# A Nanobody on a STAS Domain: The Interface, Residue by Residue

## The two sequences

The target is a STAS domain-containing protein from Gemmatimonadota. The binder is a nanobody of 115 residues. Both are numbered sequentially along the chain shown.

Target: MSSIAVVEAPVPSLVAPFRLTSDHRLDFRRASLEALAAAAQAGEPAVSIDLTRTIELDASGLGVLVLLQKRARERGLRTRLVNPARAVREMLQLTRLDSLFELVTLE

Starting binder: QVQLQESGGGLVQPGGSLRLSCAASGSISSDDLAGWYRQPPGKQREWVATIFEEDITIYADSVKGRFAISRDNAKNTVYLQMNDLKPEDTAVYYCNADTDDGDSWGQGTQVTVSS

In silico complex, binder last:
């Protein structure tokens, strides 16, 4: 009778741009901190960044992700990176920053 | 925009050390990103190191363990300590600050590593 399945899927707090690089850093920084504030206000356990369409990450973009993680940690939230491409995963590993984030792959 | 001025470049032998300084004309807050890039002869500019907050640093794989970025907010200055220098480190080094007012770059300082 009451076997309705509840499907829980991560809801992205913000969709990242194709190129998460210096040209997009200021806009992405502002959007990320706004997404963090909204997730915290809603009582969510994490702020989630959808990287599905992101094909490029440089040091500026990485810096925003780390800033977001620091600010999220200060508020008790995890930082979730959804569908990071191989190049993004490799940059996180090479810089030894991968442990700061919850890396999630969705279908 | 903040104006940036690099100094400390020069000629050094392999294995030597240099310390680059980047003086900013105004405050760089802890929320701002500061960093170093370099342009080797005949190549595109490449990232070297970034600092944000007072103590979060990231480095390109080619310089990790040899270079150290730091900042002194009271002096509005960012530093790059370069140790165990190699000929492939030869480049013009540029300071970068990415603030709420936009992206700022210095004019560059030449580092030459040659025997």
């Amino acid at each position: 009778m009451s076997s309705i399945a509840v499907v829980e899927a991560p809801v992205p707090s913000l969709v990242a741009p194709f190129r998460l690089t210096s040209d997009h850093r200021l806009d992405f920084r502002r959007a990320s901190l706004e997404a963090l504030a909204a997730a915290a206000q809603a009582g969510e356990p994490a702020v989630s960044i959808d990287l599905t369409r992101t094909i490029e990450l440089d040091a500026s973009g990485l810096g925003v992700l780390v800033l977001l993680q620091k600010r999220a940690r200060e508020r008790g939230l995890r930082t979730r990176l959804v569908n990071p491409a191989r190049a993004v995963r490799e940059m996180l590993q090479l810089t030894r920053l991968d442990s700061l984030f919850e890396l999630v792959t969705l279908e | 925009q903040v104006q940036l001025q690099e100094s400390g470049g020069g000629l050094v032998q392999p294995g030597g050390s240099l310390r680059l300084s980047c003086a900013a004309s105004g405050s760089i807050s802890s929320d701002d990103l500061a960093g170093w890039y370099r342009q080797p002869p005949g190549k595109q500019r490449e990232w070297v190191a970034t600092i944000f907050e007072e103590d979060i640093t990231i480095y390109a794989d080619s310089v990790k363990g040899r270079f150290a970025i730091s900042r002194d907010n009271a002096k509005n200055t960012v530093y790059l300590q370069m140790n165990d220098l190699k000929p492939e480190d030869t480049a013009v080094y540029y300071c970068n600050a990415d603030t709420d007012d936009g992206d700022s770059w210095g004019q560059g300082t030449q580092v030459t590593v040659s025997s």

## The site

The target's surface here combined a hydrophobic patch (Leu62, Val66, Leu97 and Leu100, with Gly63 among them) and a strongly basic rim (Arg25, Arg29, Lys70 and Arg71). The starting nanobody set greasy CDR2 side chains, Phe52, Ile56 and Ile58, against the patch. Its acidic residues faced the rim: Asp31 in CDR1, Glu53 in CDR2, and Asp98 and Asp100 in CDR3.

Every structure described here is a computed model, and whether a change helped or hurt binding is likewise a computer's forecast that no experiment has checked.

## CDR2 against the hydrophobic patch

Trial 1 made two CDR2 replacements in the starting design, the first reference: Ile56 to Trp and Tyr59 to Asn. Ile56 had rested on Val66 and Lys70 of the target, while Tyr59 made only slight contact with Thr95. The pair was predicted to bind about as well as the reference, which stayed in place. Trp56 kept Val66 and exchanged Lys70 for Leu97, Asn59 found no steady partner, and the binder shifted in its pose. One hydrophobic contact replacing another may explain the even result.

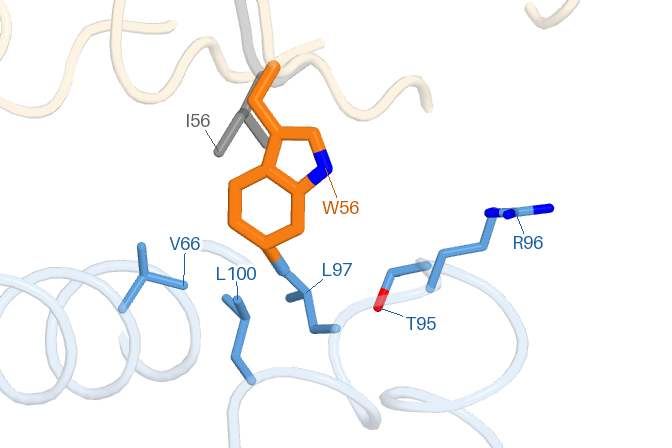
Ile56 to Trp, with the old binder laid onto the new pose: old side chain gray, new one orange, and target residues, including Val66 and Leu97, blue. These views use one predicted model apiece and draw its polar contacts as dashes; a bond that most other predictions lack is treated as absent in the text.

Trial 2 also started from the original design, with Glu53 to Pro and Ile58 to Ala. Glu53 had formed a salt bridge with Lys70, and Ile58 had packed against Leu62 and Leu97. The variant is expected to be a stronger binder, and it became the new reference. Pro53 made only light contact with Val66 and Lys70, and Ala58 settled on Thr95. The pose shifted: Asp31 gave up its salt bridge with Arg29 for one with Lys70, and Phe52 gained Leu62. Asp31 may thus have made up for the charge lost at 53, though the two replacements cannot be judged apart.

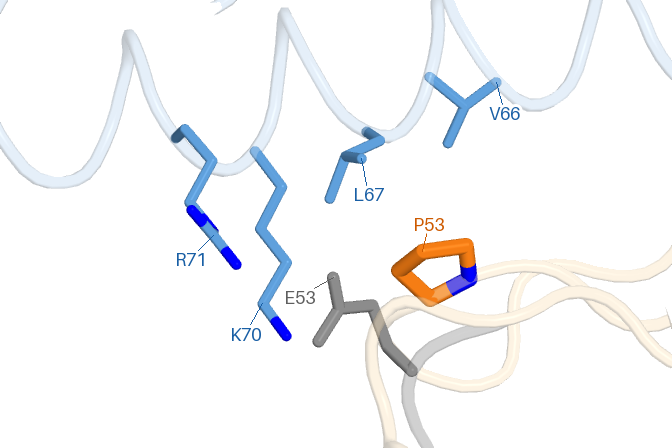
Glu53 to Pro, shown with the target's Val66, Leu67, Lys70 and Arg71.

## CDR3 around Arg25, with its CDR1 and CDR2 neighbours

Trial 3 moved to CDR3, with Thr99 to Asp and Gly102 to Met. In the reference, the backbone of Thr99 hydrogen-bonded to Arg25, and Gly102 lightly touched Arg25 and Leu26. The variant was predicted to bind far worse, so the reference stood. The model gave no dependable placement, leaving the new contacts unknown. Met is much bulkier than Gly and may have crowded this close spot.

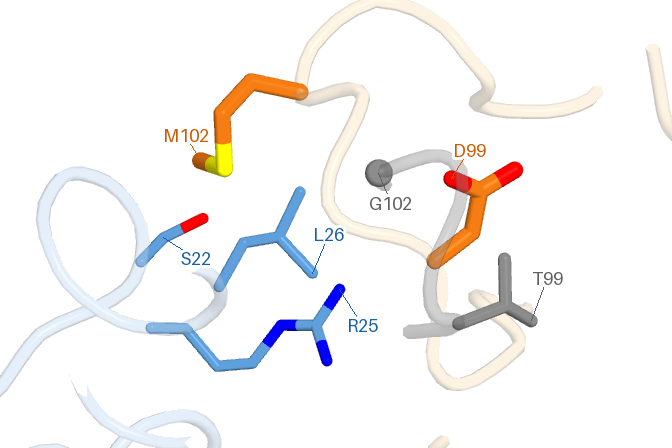
Thr99 to Asp and Gly102 to Met, laid onto the earlier design's pose beside the target's Ser22, Arg25 and Leu26.

Trial 4 joined Ala58 to Leu, in CDR2, with Thr99 to Asp. Ala58 had packed against Thr95, and Thr99 had its backbone hydrogen bond to Arg25. This too is expected to be a far weaker binder, and the reference was kept. The new arrangement could not be modelled reliably. The larger Leu may not have fitted the space that Ala occupied, but Asp99 could equally be responsible.

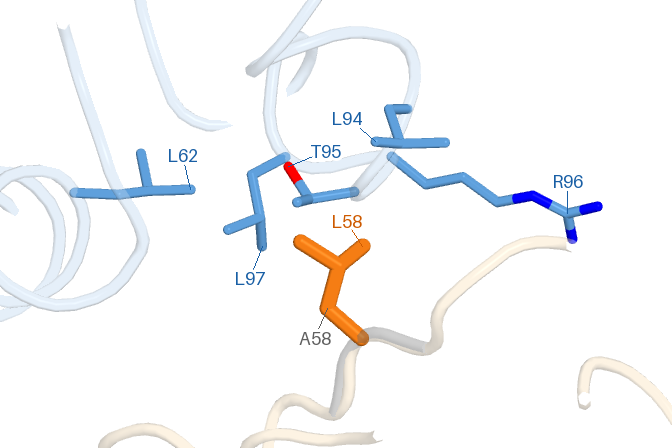
Ala58 to Leu, laid onto the earlier design's pose near the target's Leu62, Leu94, Thr95, Arg96 and Leu97.

Trial 5 paired Ser30 to Pro, in CDR1, with Thr99 to Leu. Ser30 had grazed Lys70, and Thr99 had bonded to Arg25 through its backbone. The prediction was weaker binding, and the reference did not change. With no trustworthy pose, the contacts cannot say which replacement did the harm, or how.

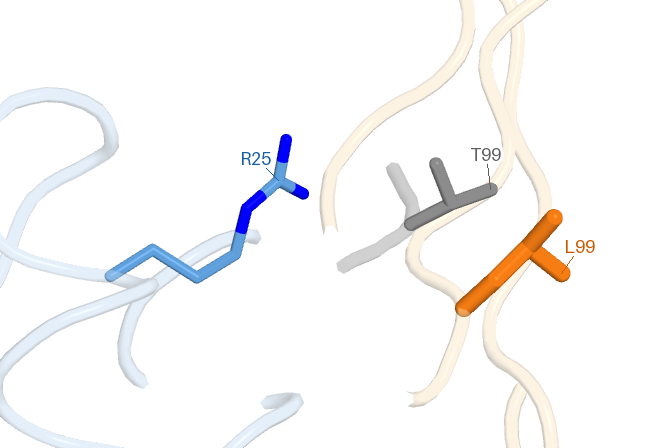
Thr99 to Leu, beside the target's Arg25.

Trial 6 made three replacements: Leu33 to Ile in CDR1, Phe52 to His in CDR2 and Thr99 to Arg in CDR3. Leu33 had packed on Ser60 and Gly63. Phe52 had covered Leu62, Gly63, Val66 and Leu97, and Thr99 had made its usual backbone bond. The variant was predicted to bind worse and was not carried forward. Its new contacts were too uncertain to read. His is more polar than Phe, so it probably suited the hydrophobic patch less well, although the other two changes may have contributed.

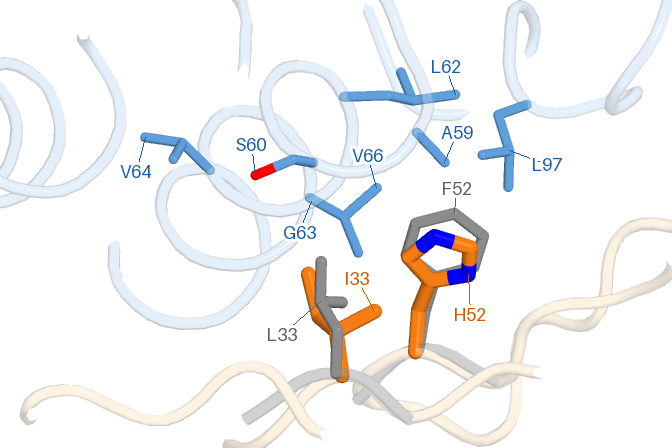
Leu33 to Ile and Phe52 to His, laid onto the earlier design's pose over the target's Ala59, Ser60, Leu62, Gly63, Val64, Val66 and Leu97.

Trial 7 combined Asp32 to Tyr with Gly102 to Thr. Asp32, in CDR1, had formed a salt bridge with Arg29, and Gly102 had lightly touched Arg25 and Leu26. Weaker binding was expected, and the reference remained. No reliable pose emerged, but a neutral Tyr cannot replace the charge pairing with Arg29, which may account for part of the loss.

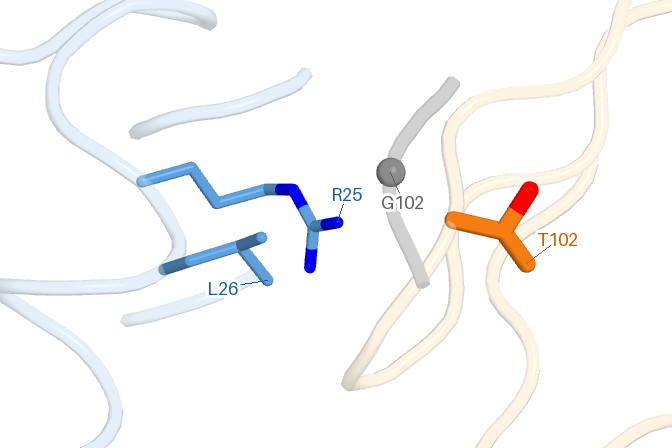
Gly102 to Thr, laid onto the earlier design's pose beside the target's Arg25 and Leu26.

## The three loops together

Trial 8 returned two CDR2 positions to their starting residues, Pro53 to Glu and Ala58 to Ile, and added Asp32 to Gly. Pro53 had lightly touched Val66 and Lys70, Ala58 had packed on Thr95, and Asp32 had held Arg29 by a salt bridge. The variant is predicted to bind far worse, and the reference held. The modelled pose was again unreliable. Gly has no side chain to pair with Arg29, a likely cost, but the trial does not separate it from the two reversals.

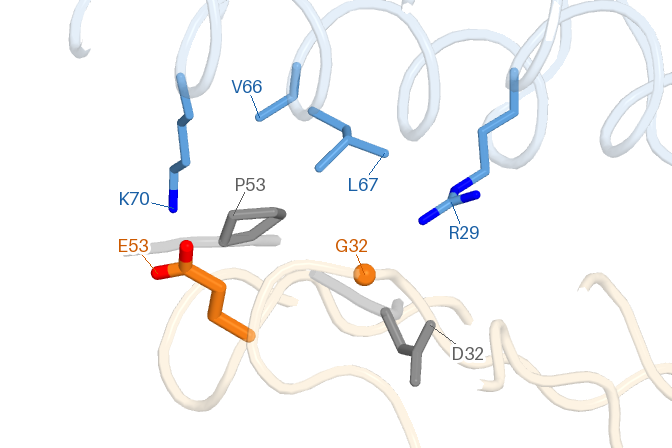
Asp32 to Gly and Pro53 to Glu, with the target's Arg29, Val66, Leu67 and Lys70.

Trial 9 brought together Leu33 to Ala, Ala58 to Leu and Asp98 to Ser. Leu33 had rested on Ser60 and Gly63, and Ala58 on Thr95. Asp98, in CDR3, had packed on Arg25, formed a salt bridge with it and hydrogen-bonded to Ser60. The outcome was a weaker predicted binder, and the reference was retained. Its contacts could not be placed with confidence. Ser is shorter than Asp and carries no charge, so it may have held Arg25 and Ser60 less well.

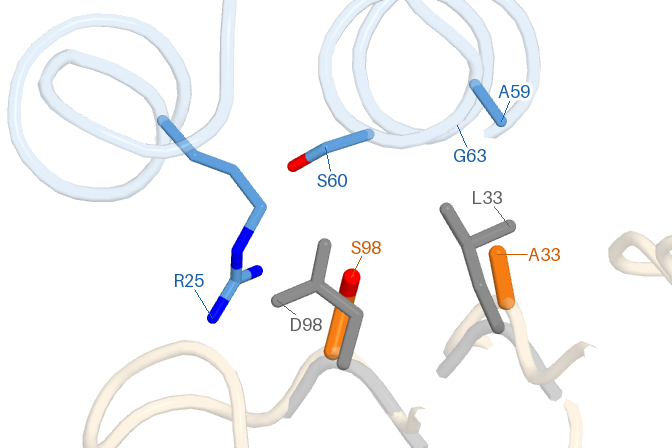
Leu33 to Ala and Asp98 to Ser, near the target's Arg25, Ala59, Ser60 and Gly63.

Trial 10 made the replacements Phe52 to Ile and Gly102 to Phe. Phe52 had packed across Leu62, Gly63, Val66 and Leu97, and Gly102 had sat lightly by Arg25 and Leu26. This variant is expected to bind far worse, and the reference was unchanged. The pose was not reliable enough to show what replaced those contacts. Ile is hydrophobic but smaller than Phe and lacks its ring, so it may have covered the patch less fully. Bulk at 102 is an equally plausible cause.

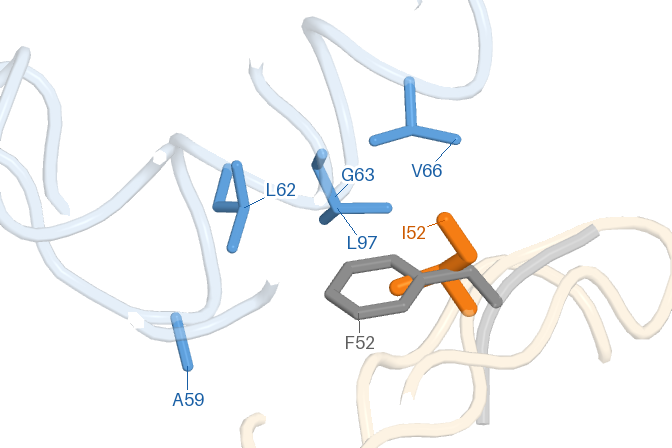
Phe52 to Ile, against the target's Ala59, Leu62, Gly63, Val66 and Leu97.

## The acidic CDR3 and the edge of CDR2

Trial 11 carried Thr57 to Ile, in CDR2, and Asp100 to Glu, in CDR3. Thr57 had no steady target contact, while Asp100 formed a salt bridge with Arg29. The variant was predicted to bind far better and became the new reference. Ile57 still had no steady partner, and Glu100 kept the salt bridge. The charge was preserved, but these contacts do not explain so large a gain.

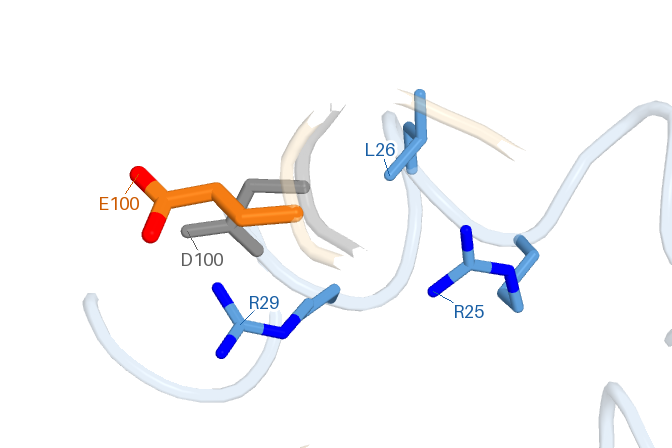
Asp100 to Glu, beside the target's Arg25, Leu26 and Arg29.

Trial 12 changed two acidic CDR3 residues, with Asp98 to Asn and Asp103 to Glu. Asp98 had packed on Arg25 and hydrogen-bonded to Ser60, and Asp103 had formed a salt bridge with Arg25. Predicted binding was about level, so the reference stayed. Asn98 kept both contacts and added a backbone hydrogen bond to Arg25. Glu103 left Arg25 and hydrogen-bonded to the target's Ser22. These polar contacts may have balanced the lost salt bridge.

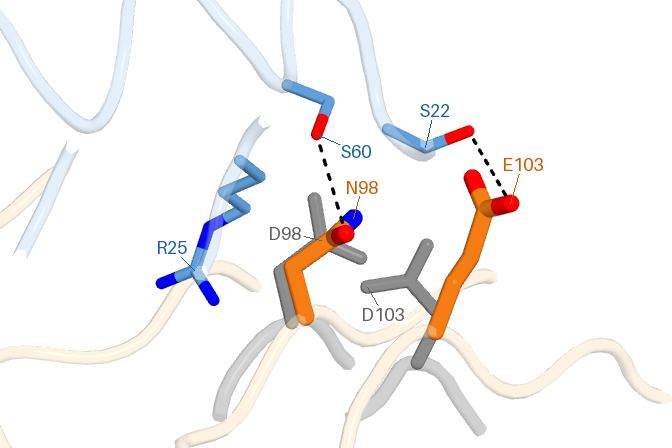
Asp98 to Asn and Asp103 to Glu, with the target's Ser22, Arg25 and Ser60.

Trial 13 put together Phe52 to Met and Asp103 to Ile. Phe52 had spanned Leu62, Gly63, Val66 and Leu97, and Asp103 had paired with Arg25. The variant is expected to be a far weaker binder, and it was set aside. Met52 lost Leu97 but kept the other three contacts, while Ile103 packed on Ser22. The framework residue Trp47 also lost Leu94. An uncharged, nonpolar Ile cannot pair with Arg25, a probable part of the loss.

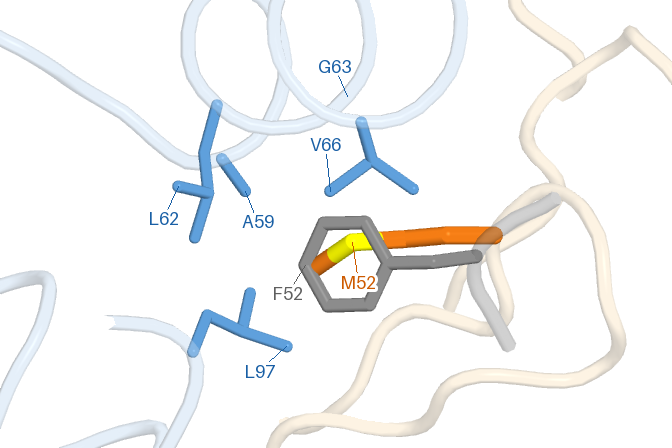
Phe52 to Met, over the target's Ala59, Leu62, Gly63, Val66 and Leu97.

Trial 14 introduced Glu54 to Gly, in CDR2, and Asp101 to Tyr, in CDR3. Glu54 had packed on Lys70 and formed a salt bridge with Arg73, but it also lay near Glu74, a like charge. Asp101 had only brushed Leu26. Better binding was predicted, and this variant became the reference. Gly54 made slight contact with Lys70, and Tyr101 still touched Leu26 only lightly. Relief from the repulsion by Glu74 may have outweighed the lost salt bridge, though Tyr101 may have helped in ways the contacts do not show.

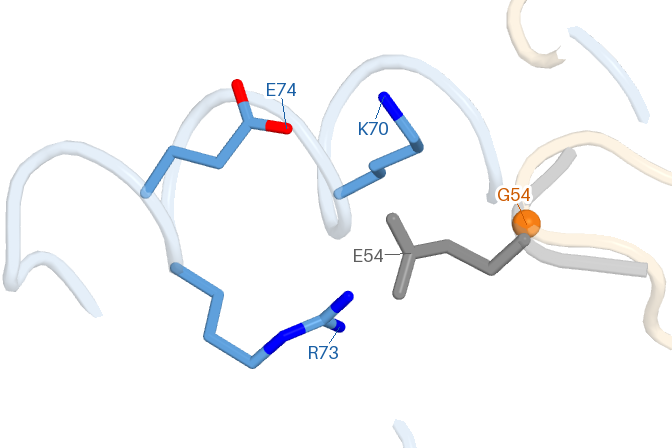
Glu54 to Gly, near the target's Lys70, Arg73 and Glu74.

## CDR1 and CDR2 along the basic rim

Trial 15 made two CDR1 replacements, Asp31 to Asn and Leu33 to Ile. Asp31 had packed on Leu67 and formed salt bridges with Lys70 and Arg71, and Leu33 had packed on Gly63. The pair was predicted to bind far worse, leaving the reference as it was. Asn31 kept only a hydrogen bond to Lys70, while Ile33 still packed on Gly63. Elsewhere, Trp47 lost Thr95, Asp61 lost Leu94, and Glu100 lost its salt bridge with Arg29. The missing negative charge at 31 is a likely contributor.

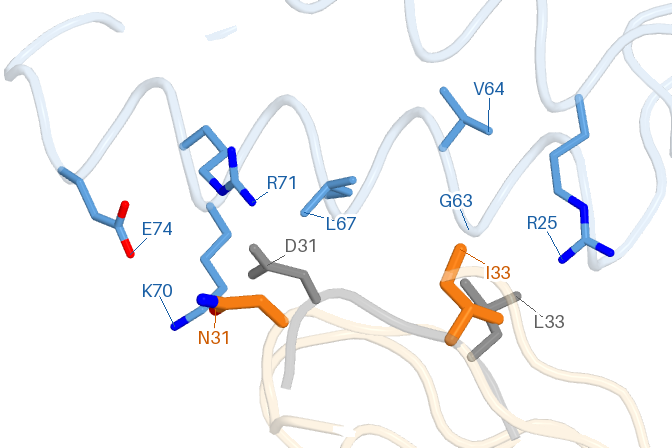
Asp31 to Asn and Leu33 to Ile, among the target's Arg25, Gly63, Val64, Leu67, Lys70, Arg71 and Glu74.

Trial 16 tested Pro53 to Val together with Asp98 to Glu. Pro53 had packed on Val66 and Leu67, and Asp98 had its salt bridge with Arg25 and hydrogen bond to Ser60. The variant is expected to be a weaker binder, and the reference was kept. Val53 exchanged Val66 for Lys70, while Glu98 retained the contacts of Asp98 and also packed on Ser60. The longer Glu may have fitted less comfortably, but the contacts do not settle the matter.

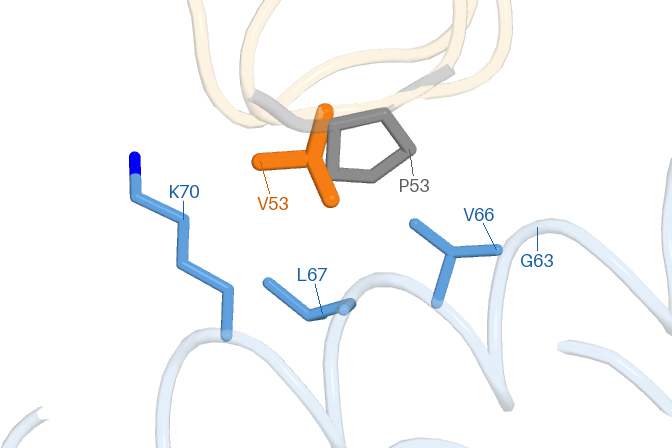
Pro53 to Val, beside the target's Gly63, Val66, Leu67 and Lys70.

## Serines in CDR1 and CDR3

Trial 17 placed Ser at three positions: Leu33 to Ser, Gly102 to Ser and Asp103 to Ser. Leu33 had packed on Gly63, Gly102 had made a backbone hydrogen bond to Arg25, and Asp103 had formed a salt bridge with Arg25. The variant was predicted to bind better and became the reference. Ser33 touched Gly63 only lightly, Ser102 kept the backbone bond, and Ser103 hydrogen-bonded to Arg25. Glu100 now packed on Arg29 without its salt bridge. Small polar side chains may suit the space around Arg25, but the three changes share the credit.

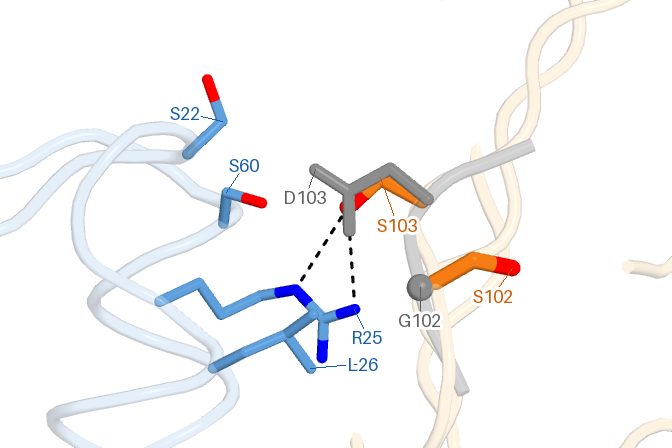
Gly102 to Ser and Asp103 to Ser, with the target's Ser22, Arg25, Leu26 and Ser60.

## The finished interface

The design from Trial 17 was the overall best, and it is predicted to bind far better than the starting nanobody.

Final binder: QVQLQESGGGLVQPGGSLRLSCAASGSISSDDSAGWYRQPPGKQREWVATIFPGDIIAYADSVKGRFAISRDNAKNTVYLQMNDLKPEDTAVYYCNADTEYSSSWGQGTQVTVSS

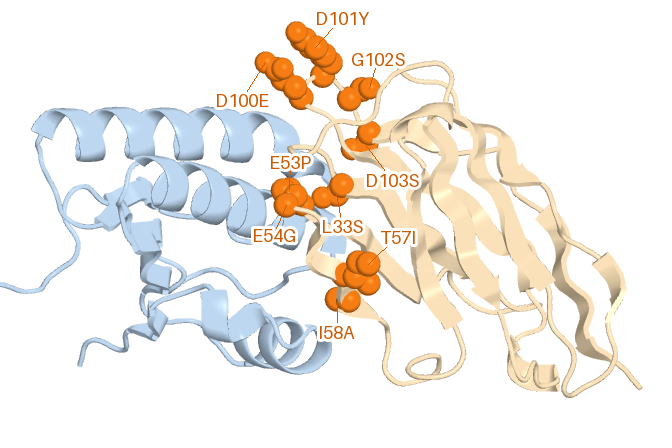
The whole final complex, with the target pale blue, the binder pale orange, and the side chains that differ from the start shown as orange spheres.

## What this target wants from a binder

The predictions favor a large aromatic residue at 52, packed on Leu62, Gly63, Val66 and Leu97. His, Ile and Met all accompanied losses there, though always with other changes. Beside it, they favor Pro at 53 over Glu or Val, and small Ala at 58 over Leu or Ile.

The basic rim calls for well-placed acids. Asp31 serves Lys70 and Arg71, and its neutral replacement came with a large loss. Asp32 is also worth keeping on this evidence. At 98, Asp is the safe choice: Asn came out about even, while Ser and Glu appeared in weaker variants. Glu suits 100, facing Arg29. More acid is not always better, since losing Glu54, close to Glu74, accompanied a gain.

Around Arg25, position 103 seems to need a polar side chain but not necessarily a charge, as Ser did well and Ile did not. Position 102 tolerated Ser, while Thr, Met and Phe came with losses, so bulk is best avoided. Thr99 should stay: Asp, Leu and Arg all appeared in weaker variants, for reasons the contacts leave open. At 33, Ser came with a gain, and Ile and Ala with losses. Almost all these replacements were made in combination, so each lesson is a lead to test singly.